How do you grip a protein surface where positive charges and greasy side chains sit side by side? Lysine and arginine invite salt bridges, yet their long carbon stems can also take part in hydrophobic packing. That was the problem posed by our target, a high mobility group protein from Plasmodiidae.

The target sequence: MYIYYILSSVLYMSSYIFYEFVSKQIDKMATKTQKKVIKKQNKKKKKDPLAPKRALSAYMFYVKDKRLEIIQERPELAKEVAQVGKLIGEAWGQLTPAQKAPYEKKAELDKVRYSKEIEEYRKTKE

The starting binder, a nanobody: QVQLQESGGGLVQAGGSLRLSCAASGSDYDIDEMGWYRQAPGKQREFVAISTDERTVYAGSVKGRFTISRDNAKNTVYLQMNSLEPEDTAVYYCNVLEDLKLYWGQGTQVTVSA

Every structure here was model-generated, and every binding effect was predicted from those interfaces, not measured. Numbering is sequential along each chain, with no antibody scheme. Each trial added mutations to the best design so far, which I'll call the reference, and was compared with it.

## Trial 1: Positions 29 and 97

In the prediction, Y29I with L97D appeared to compromise binding severely. In the starting nanobody, Tyr29 of CDR1 lay against the target's Arg54, Leu56 and Met60, and Leu97 of CDR3 against its Arg67 and Val81. The variant could not be placed reliably, so we cannot apportion blame.

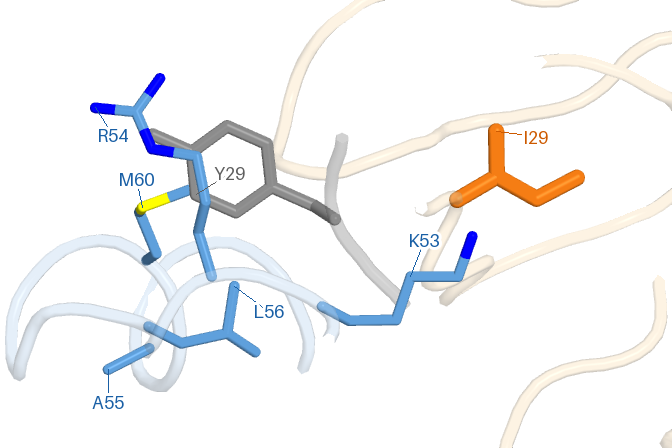
Y29I overlaid on the earlier pose near target Arg54, Leu56 and Met60, with the old side chain gray, the new one orange and target residues blue. In every panel, a dashed line is a polar contact in that particular model; the description keeps to bonds found in a majority of the models.

## Trial 2: Position 32

D32F, in CDR1, made the nanobody bind better in the model. Asp32 had formed a salt bridge with the target's Lys64. Phenylalanine gave that up but still leaned on the lysine, while the binder's Leu100 reached target Met60. Nonpolar contact was apparently worth more here than the charge pair. This became the reference.

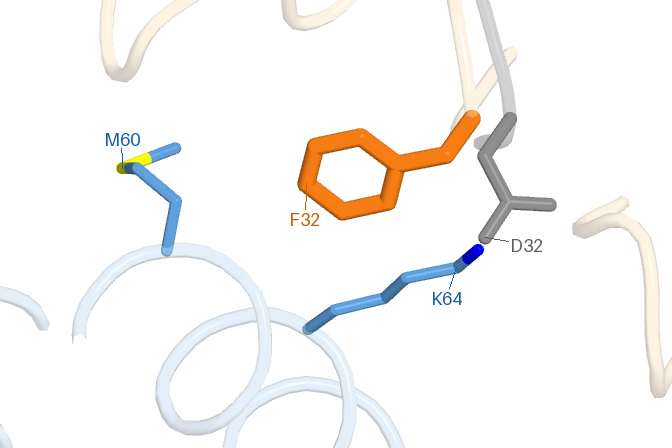
D32F with target Met60 and Lys64.

## Trial 3: Position 97

For the L97K variant, predicted affinity declined steeply. Leucine had rested on the target's Arg67 and Val81; with lysine, no dependable pose emerged. A positive charge plausibly suited neither the arginine nor the greasy valine.

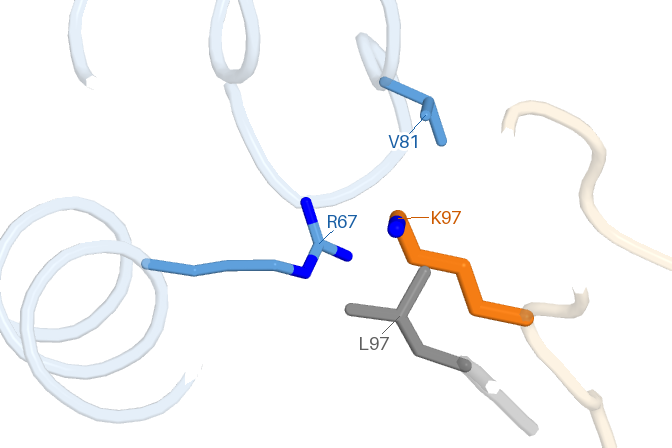
L97K with target Arg67 and Val81.

## Trial 4: Position 33

E33F, in CDR1, appeared to weaken modelled binding greatly. Phenylalanine touched the target's Lys64, Arg67 and Leu68, but the glutamate's salt bridge to Arg67 was gone. The binder's Leu97 also left target Val81, and its Leu100 left Met60. The trade that paid off one position earlier seemed costly here.

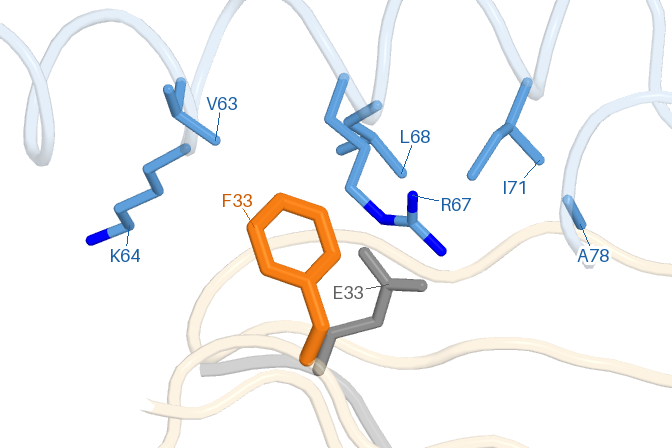
E33F with target Lys64, Arg67 and Leu68.

## Trial 5: Position 97

L97F left the nanobody binding about as well as before, by prediction. The ring kept leucine's contacts with target Arg67 and Val81 and added Val63, while the binder's Ser27 lost a hydrogen bond to target Lys53. There was evidently room for an aromatic, but the reference stayed.

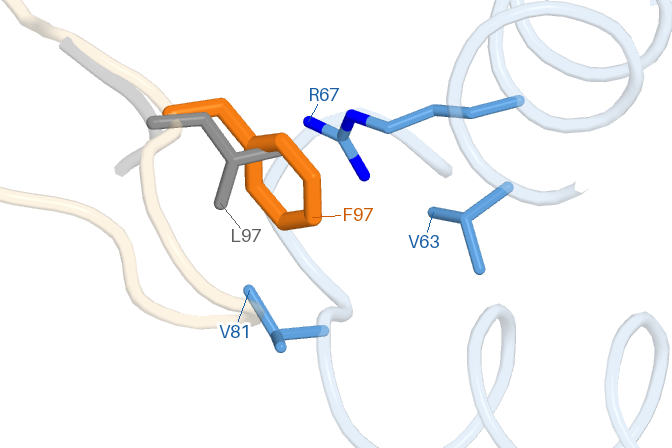
L97F with target Val63, Arg67 and Val81.

## Trial 6: Positions 30 and 102

With D30S and L102S, computed affinity declined. In CDR1, Asp30 had lain against target Lys53, which serine only grazed. In CDR3, Leu102 had covered target Lys79 and Val81, and serine kept just the valine. Either shortening could have cost useful surface.

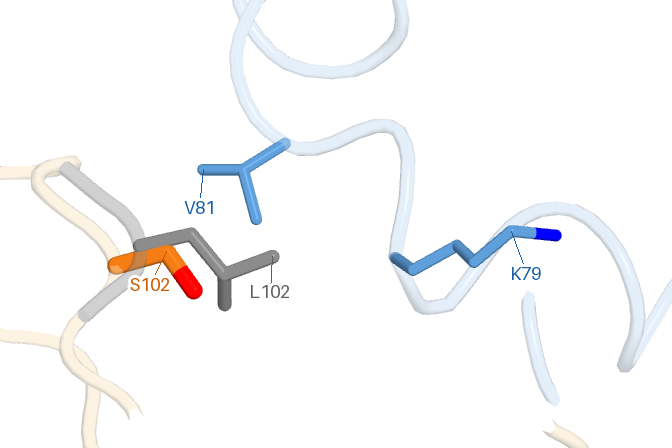
L102S with target Lys79 and Val81.

## Trial 7: Positions 27, 29 and 32

Together, S27Y, Y29D and F32Y appeared neutral in the prediction. The pose shifted, and Tyr27 lost serine's hydrogen bonds to target Lys53. Asp29 exchanged tyrosine's packing for a salt bridge with target Arg54. Tyr32, still on target Lys64, reached Lys53 and Leu56 and hydrogen-bonded to Arg54's backbone, perhaps compensating for the ring lost at 29. The reference stayed.

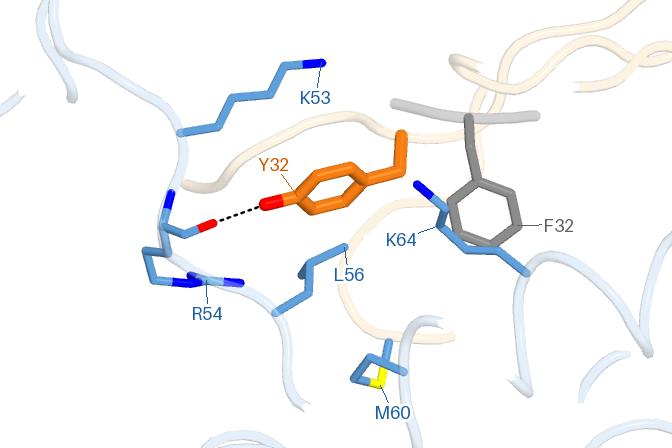
F32Y with target Lys53, Arg54, Leu56 and Lys64.

## Trial 8: Positions 26 and 55

G26P with R55V was predicted to make the nanobody bind better. In CDR1, Gly26 had only brushed target Lys47, whereas proline settled against Pro49 and may have stiffened the loop. In CDR2, valine replaced arginine's hydrogen bond to target Gln72 with packing against Leu68 and Gln72, also removing a positive charge near a basic surface. Either could have helped, and both entered the reference.

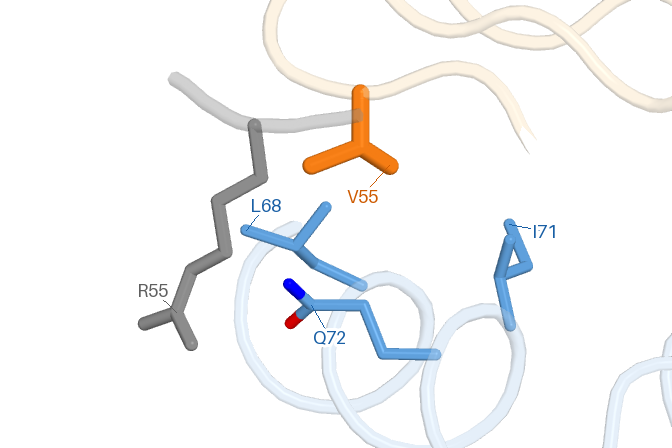
R55V with target Leu68, Ile71 and Gln72.

## Trial 9: Positions 29 and 50

For Y29N with I50F, predicted affinity fell sharply. Asparagine hydrogen-bonded to target Arg54 but surrendered tyrosine's contact with Leu56 and Met60. In CDR2, Phe50 kept isoleucine's partner, target Ile71, and added Ala78. I suspect the lost ring, though the added bulk at 50 may have contributed.

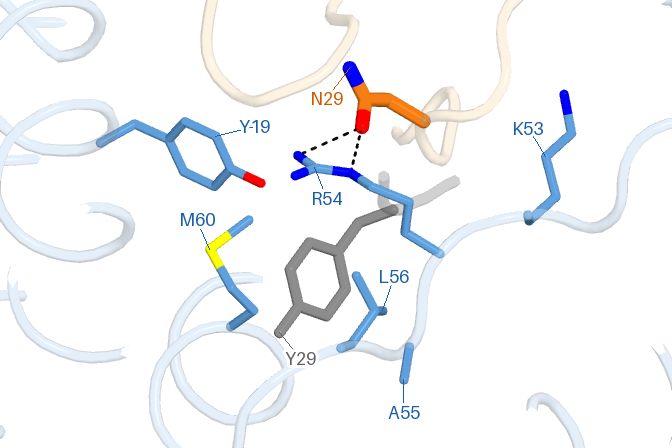
Y29N with target Arg54, Leu56 and Met60.

## Trial 10: Position 53

D53L, in CDR2, appeared to be neutral for computed binding. Aspartate had paired with target Lys64, and leucine found no lasting partner. As at position 32, a salt bridge to this lysine seemed dispensable. The reference kept Asp53.

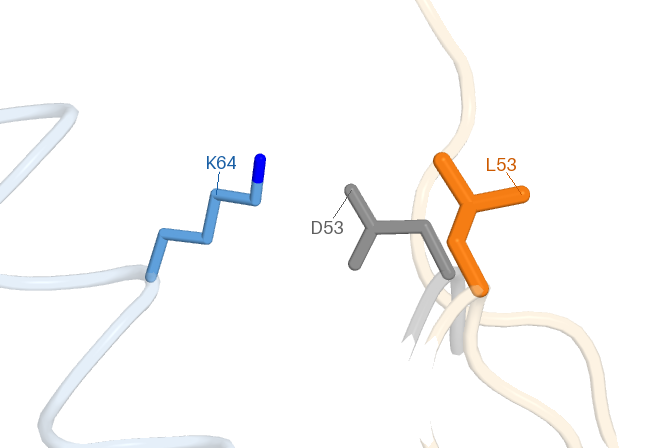
D53L with target Lys64.

## Trial 11: Positions 27, 32 and 97

S27T, F32L and L97W together made for better predicted binding. Thr27 kept the backbone hydrogen bond to target Lys53 and added one from its side chain. Leu32 took over phenylalanine's place on target Lys64. Trp97, like leucine, met target Arg67 and Val81, and its broad ring could suit arginine's flat, charged tip. No mutation can be credited alone; all three joined the reference.

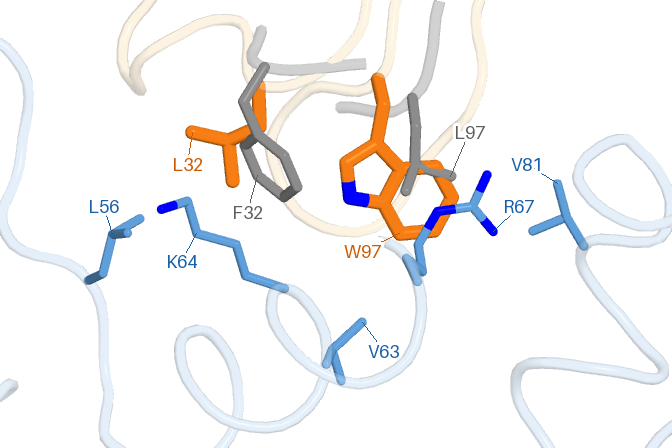
L97W and F32L with target Lys64, Arg67 and Val81.

## Trial 12: Positions 29 and 99

With Y29W and D99M, modelled affinity declined. Tryptophan stayed on target Arg54 and hydrogen-bonded to Ala55's backbone, but lost tyrosine's hold on Leu56 and Met60. In CDR3, Met99 pressed against that methionine, which aspartate had scarcely reached. A larger ring was apparently no automatic substitute for tyrosine, although the mutations were not separated.

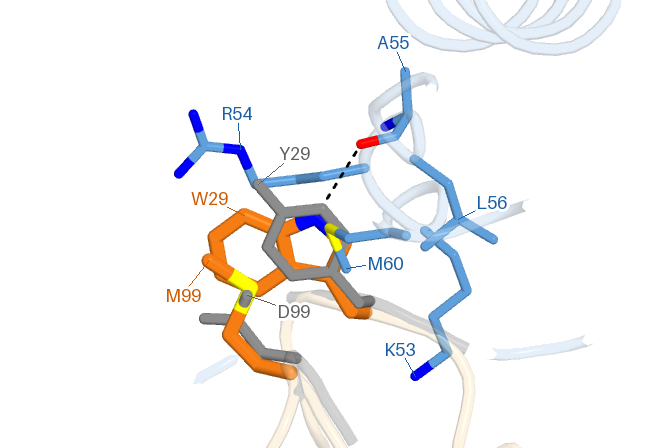
Y29W and D99M with target Arg54, Ala55, Leu56 and Met60.

## Trial 13: Positions 28 and 50

D28Q with I50M appeared to compromise predicted binding badly. In CDR1, Gln28 preserved the backbone hydrogen bond to target Arg54 but could only lie against Lys47, where aspartate had made a salt bridge. Met50 touched target Ile71, as isoleucine had, though the binder's Glu33 lost that contact. The missing charge is a plausible cause, but not an isolated one.

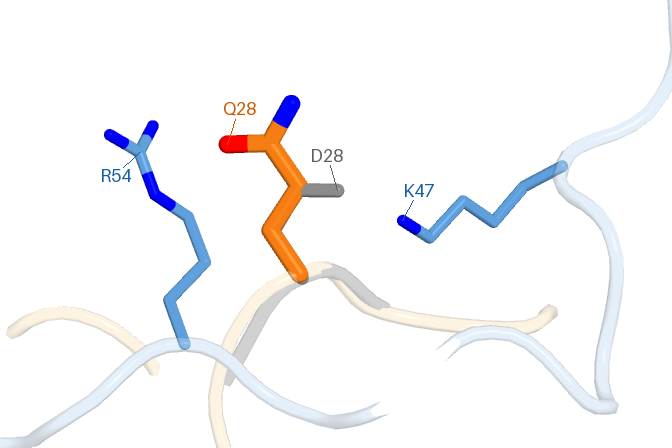
D28Q with target Lys47 and Arg54.

## Trial 14: Positions 26, 29 and 32

P26D, Y29N and L32S made the nanobody bind far worse in the model. Asp26 and Asn29 hydrogen-bonded to the target backbone at Lys47 and Arg54, respectively, but gave up the packing of proline and tyrosine. Ser32 hardly reached target Lys64, where leucine had rested. The new hydrogen bonds seemingly could not repay so much lost nonpolar surface.

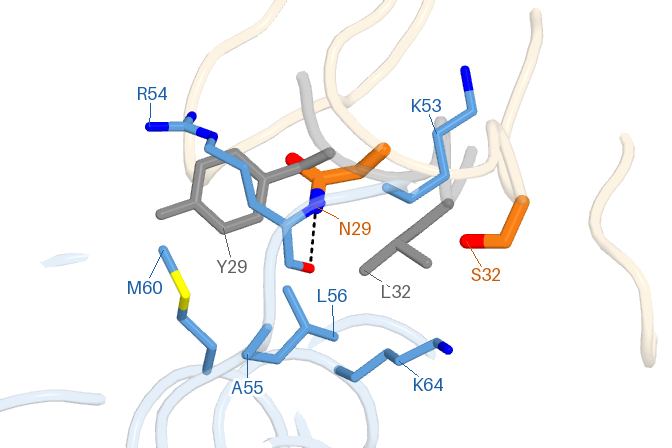
Y29N and L32S with target Arg54, Leu56, Met60 and Lys64.

## Trial 15: Position 100

For the L100S variant, predicted affinity dropped steeply. This CDR3 leucine had nestled against the target's Tyr59, Met60 and Val63. Serine merely skimmed Met60, the pose shifted, and the binder's Tyr29 lost that methionine too. Since the mutation came alone, it is good evidence for a hydrophobic anchor.

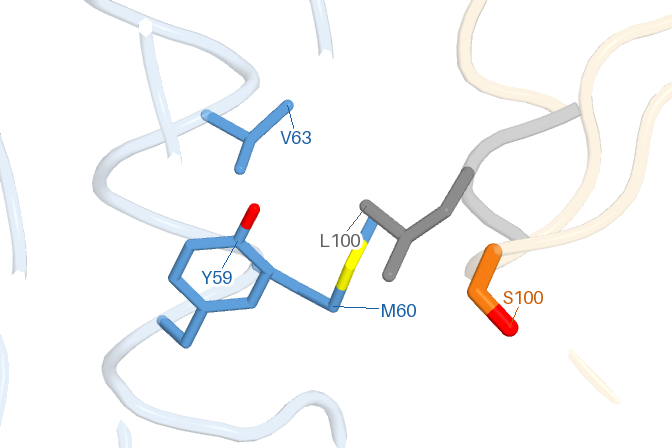
L100S with target Tyr59, Met60 and Val63.

## Trial 16: Positions 32, 55 and 99

L32M, V55K and D99E appeared to weaken computed binding greatly. Met32 extended from target Lys64 to Met60 and Val63, and Glu99 made firmer contact with Met60 than aspartate had. But Lys55 lost valine's fit against target Leu68 and Gln72, and in the shifted pose the binder's Tyr29 left target Leu56. Restoring a positive charge at 55 may have contributed.

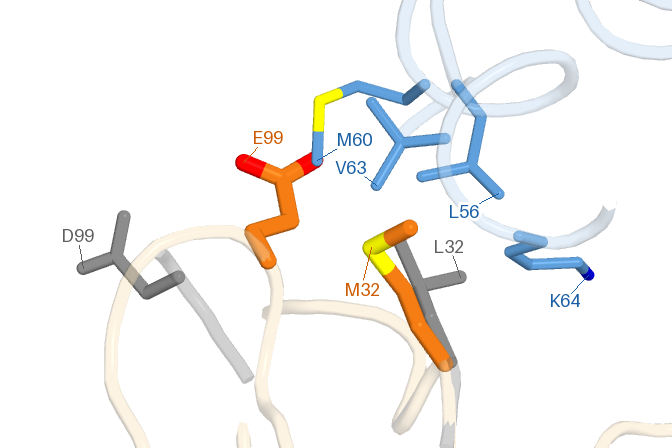
L32M and D99E with target Met60, Val63 and Lys64, the old binder overlaid on the new pose.

## Trial 17: Positions 27, 33 and 57

T27M, E33M and V57I were predicted to make the nanobody bind much worse. Thr27 had hydrogen-bonded to target Lys53, Glu33 had paired with Arg67, and Val57 in CDR2 had touched Ile71 and Pro75. No trustworthy pose remained to inspect, although losing the glutamate echoed E33F.

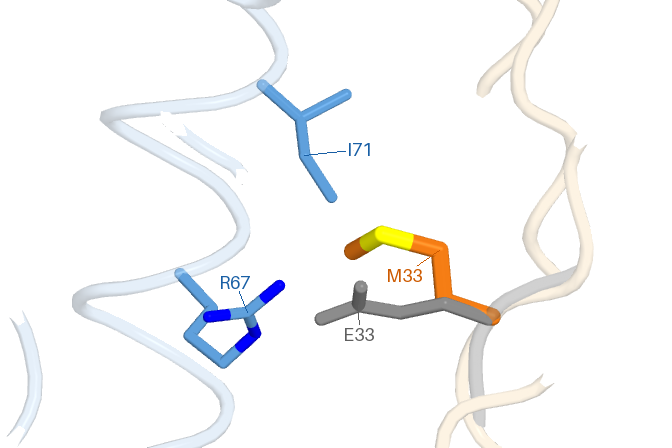
E33M overlaid on the earlier pose, with target Arg67 and Ile71.

## Trial 18: Positions 33, 97 and 99

For E33W, W97E and D99M, predicted affinity declined. Trp33 abandoned the salt bridge to target Arg67 and lay against Ile71 and Ala78. Glu97 took up that bridge while still touching target Val81, and Met99 gained packing on Met60 and Val63. Relocating the acid may have softened the loss, but did not match the reference.

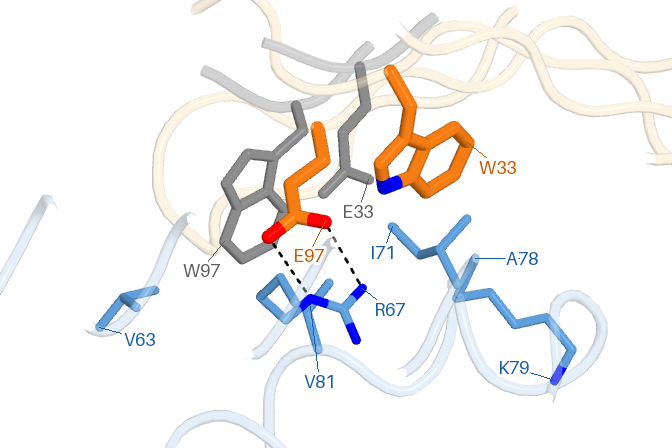
E33W and W97E with target Arg67, Ile71, Ala78 and Val81.

## Trial 19: Positions 29 and 102

Y29D with L102W appeared to compromise modelled binding severely. Tyr29 had covered target Arg54, Leu56 and Met60, and Leu102 had met Lys79 and Val81. The variant had no credible pose, so contacts cannot explain the result. Asp29 had been tolerated earlier, but alongside Tyr27 and Tyr32.

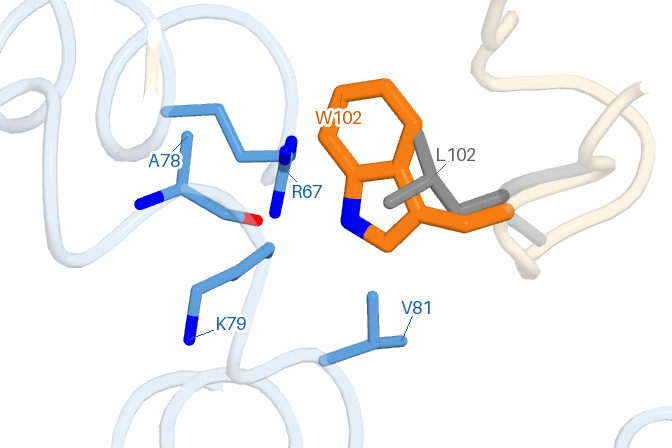
L102W overlaid on the earlier pose, with target Lys79 and Val81.

## What this target wants

The best design was the reference from trial 11, carrying G26P, S27T, D32L, R55V and L97W. It was predicted to bind far better than the start, with a confidently modelled interface.

Its sequence: QVQLQESGGGLVQAGGSLRLSCAASPTDYDILEMGWYRQAPGKQREFVAISTDEVTVYAGSVKGRFTISRDNAKNTVYLQMNSLEPEDTAVYYCNVWEDLKLYWGQGTQVTVSA

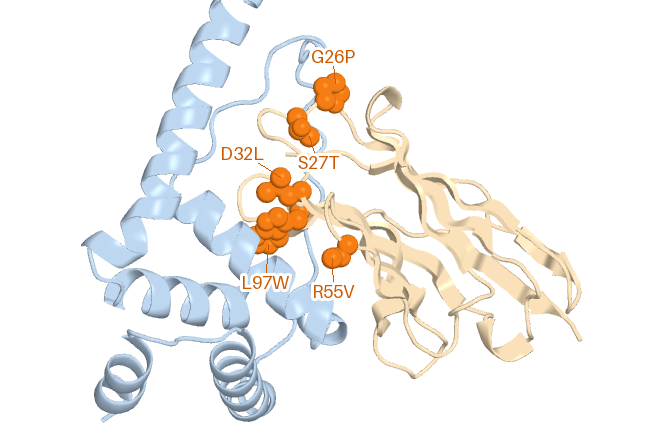
The final complex, with the target pale blue, the binder pale orange and side chains that differ from the start as orange spheres.

So what did the predictions favor? First, nonpolar cover for the target's helices: binder Leu100 on Tyr59, Met60 and Val63, and a leucine or phenylalanine at 32 on Lys64. They favored a hydrophobic residue at binder position 97, against target Arg67 and Val81. With evidence only from combined mutations, they also favored the binder's Tyr29 on target Arg54, Leu56 and Met60, along with its Pro26, Thr27, Val55 and Leu102.

Second, they favored selected acids: binder Glu33 opposite target Arg67 and, less certainly, binder Asp28 opposite target Lys47. The salt bridges to target Lys64 that were tested proved expendable in the models.

The predictions argued against charge at binder position 97, a hydrophobic replacement for Glu33, and shrinking nonpolar anchors to small polar residues without compensation nearby. On this basic surface, they favored keeping a few well-placed salt bridges and surrounding them with close hydrophobic packing.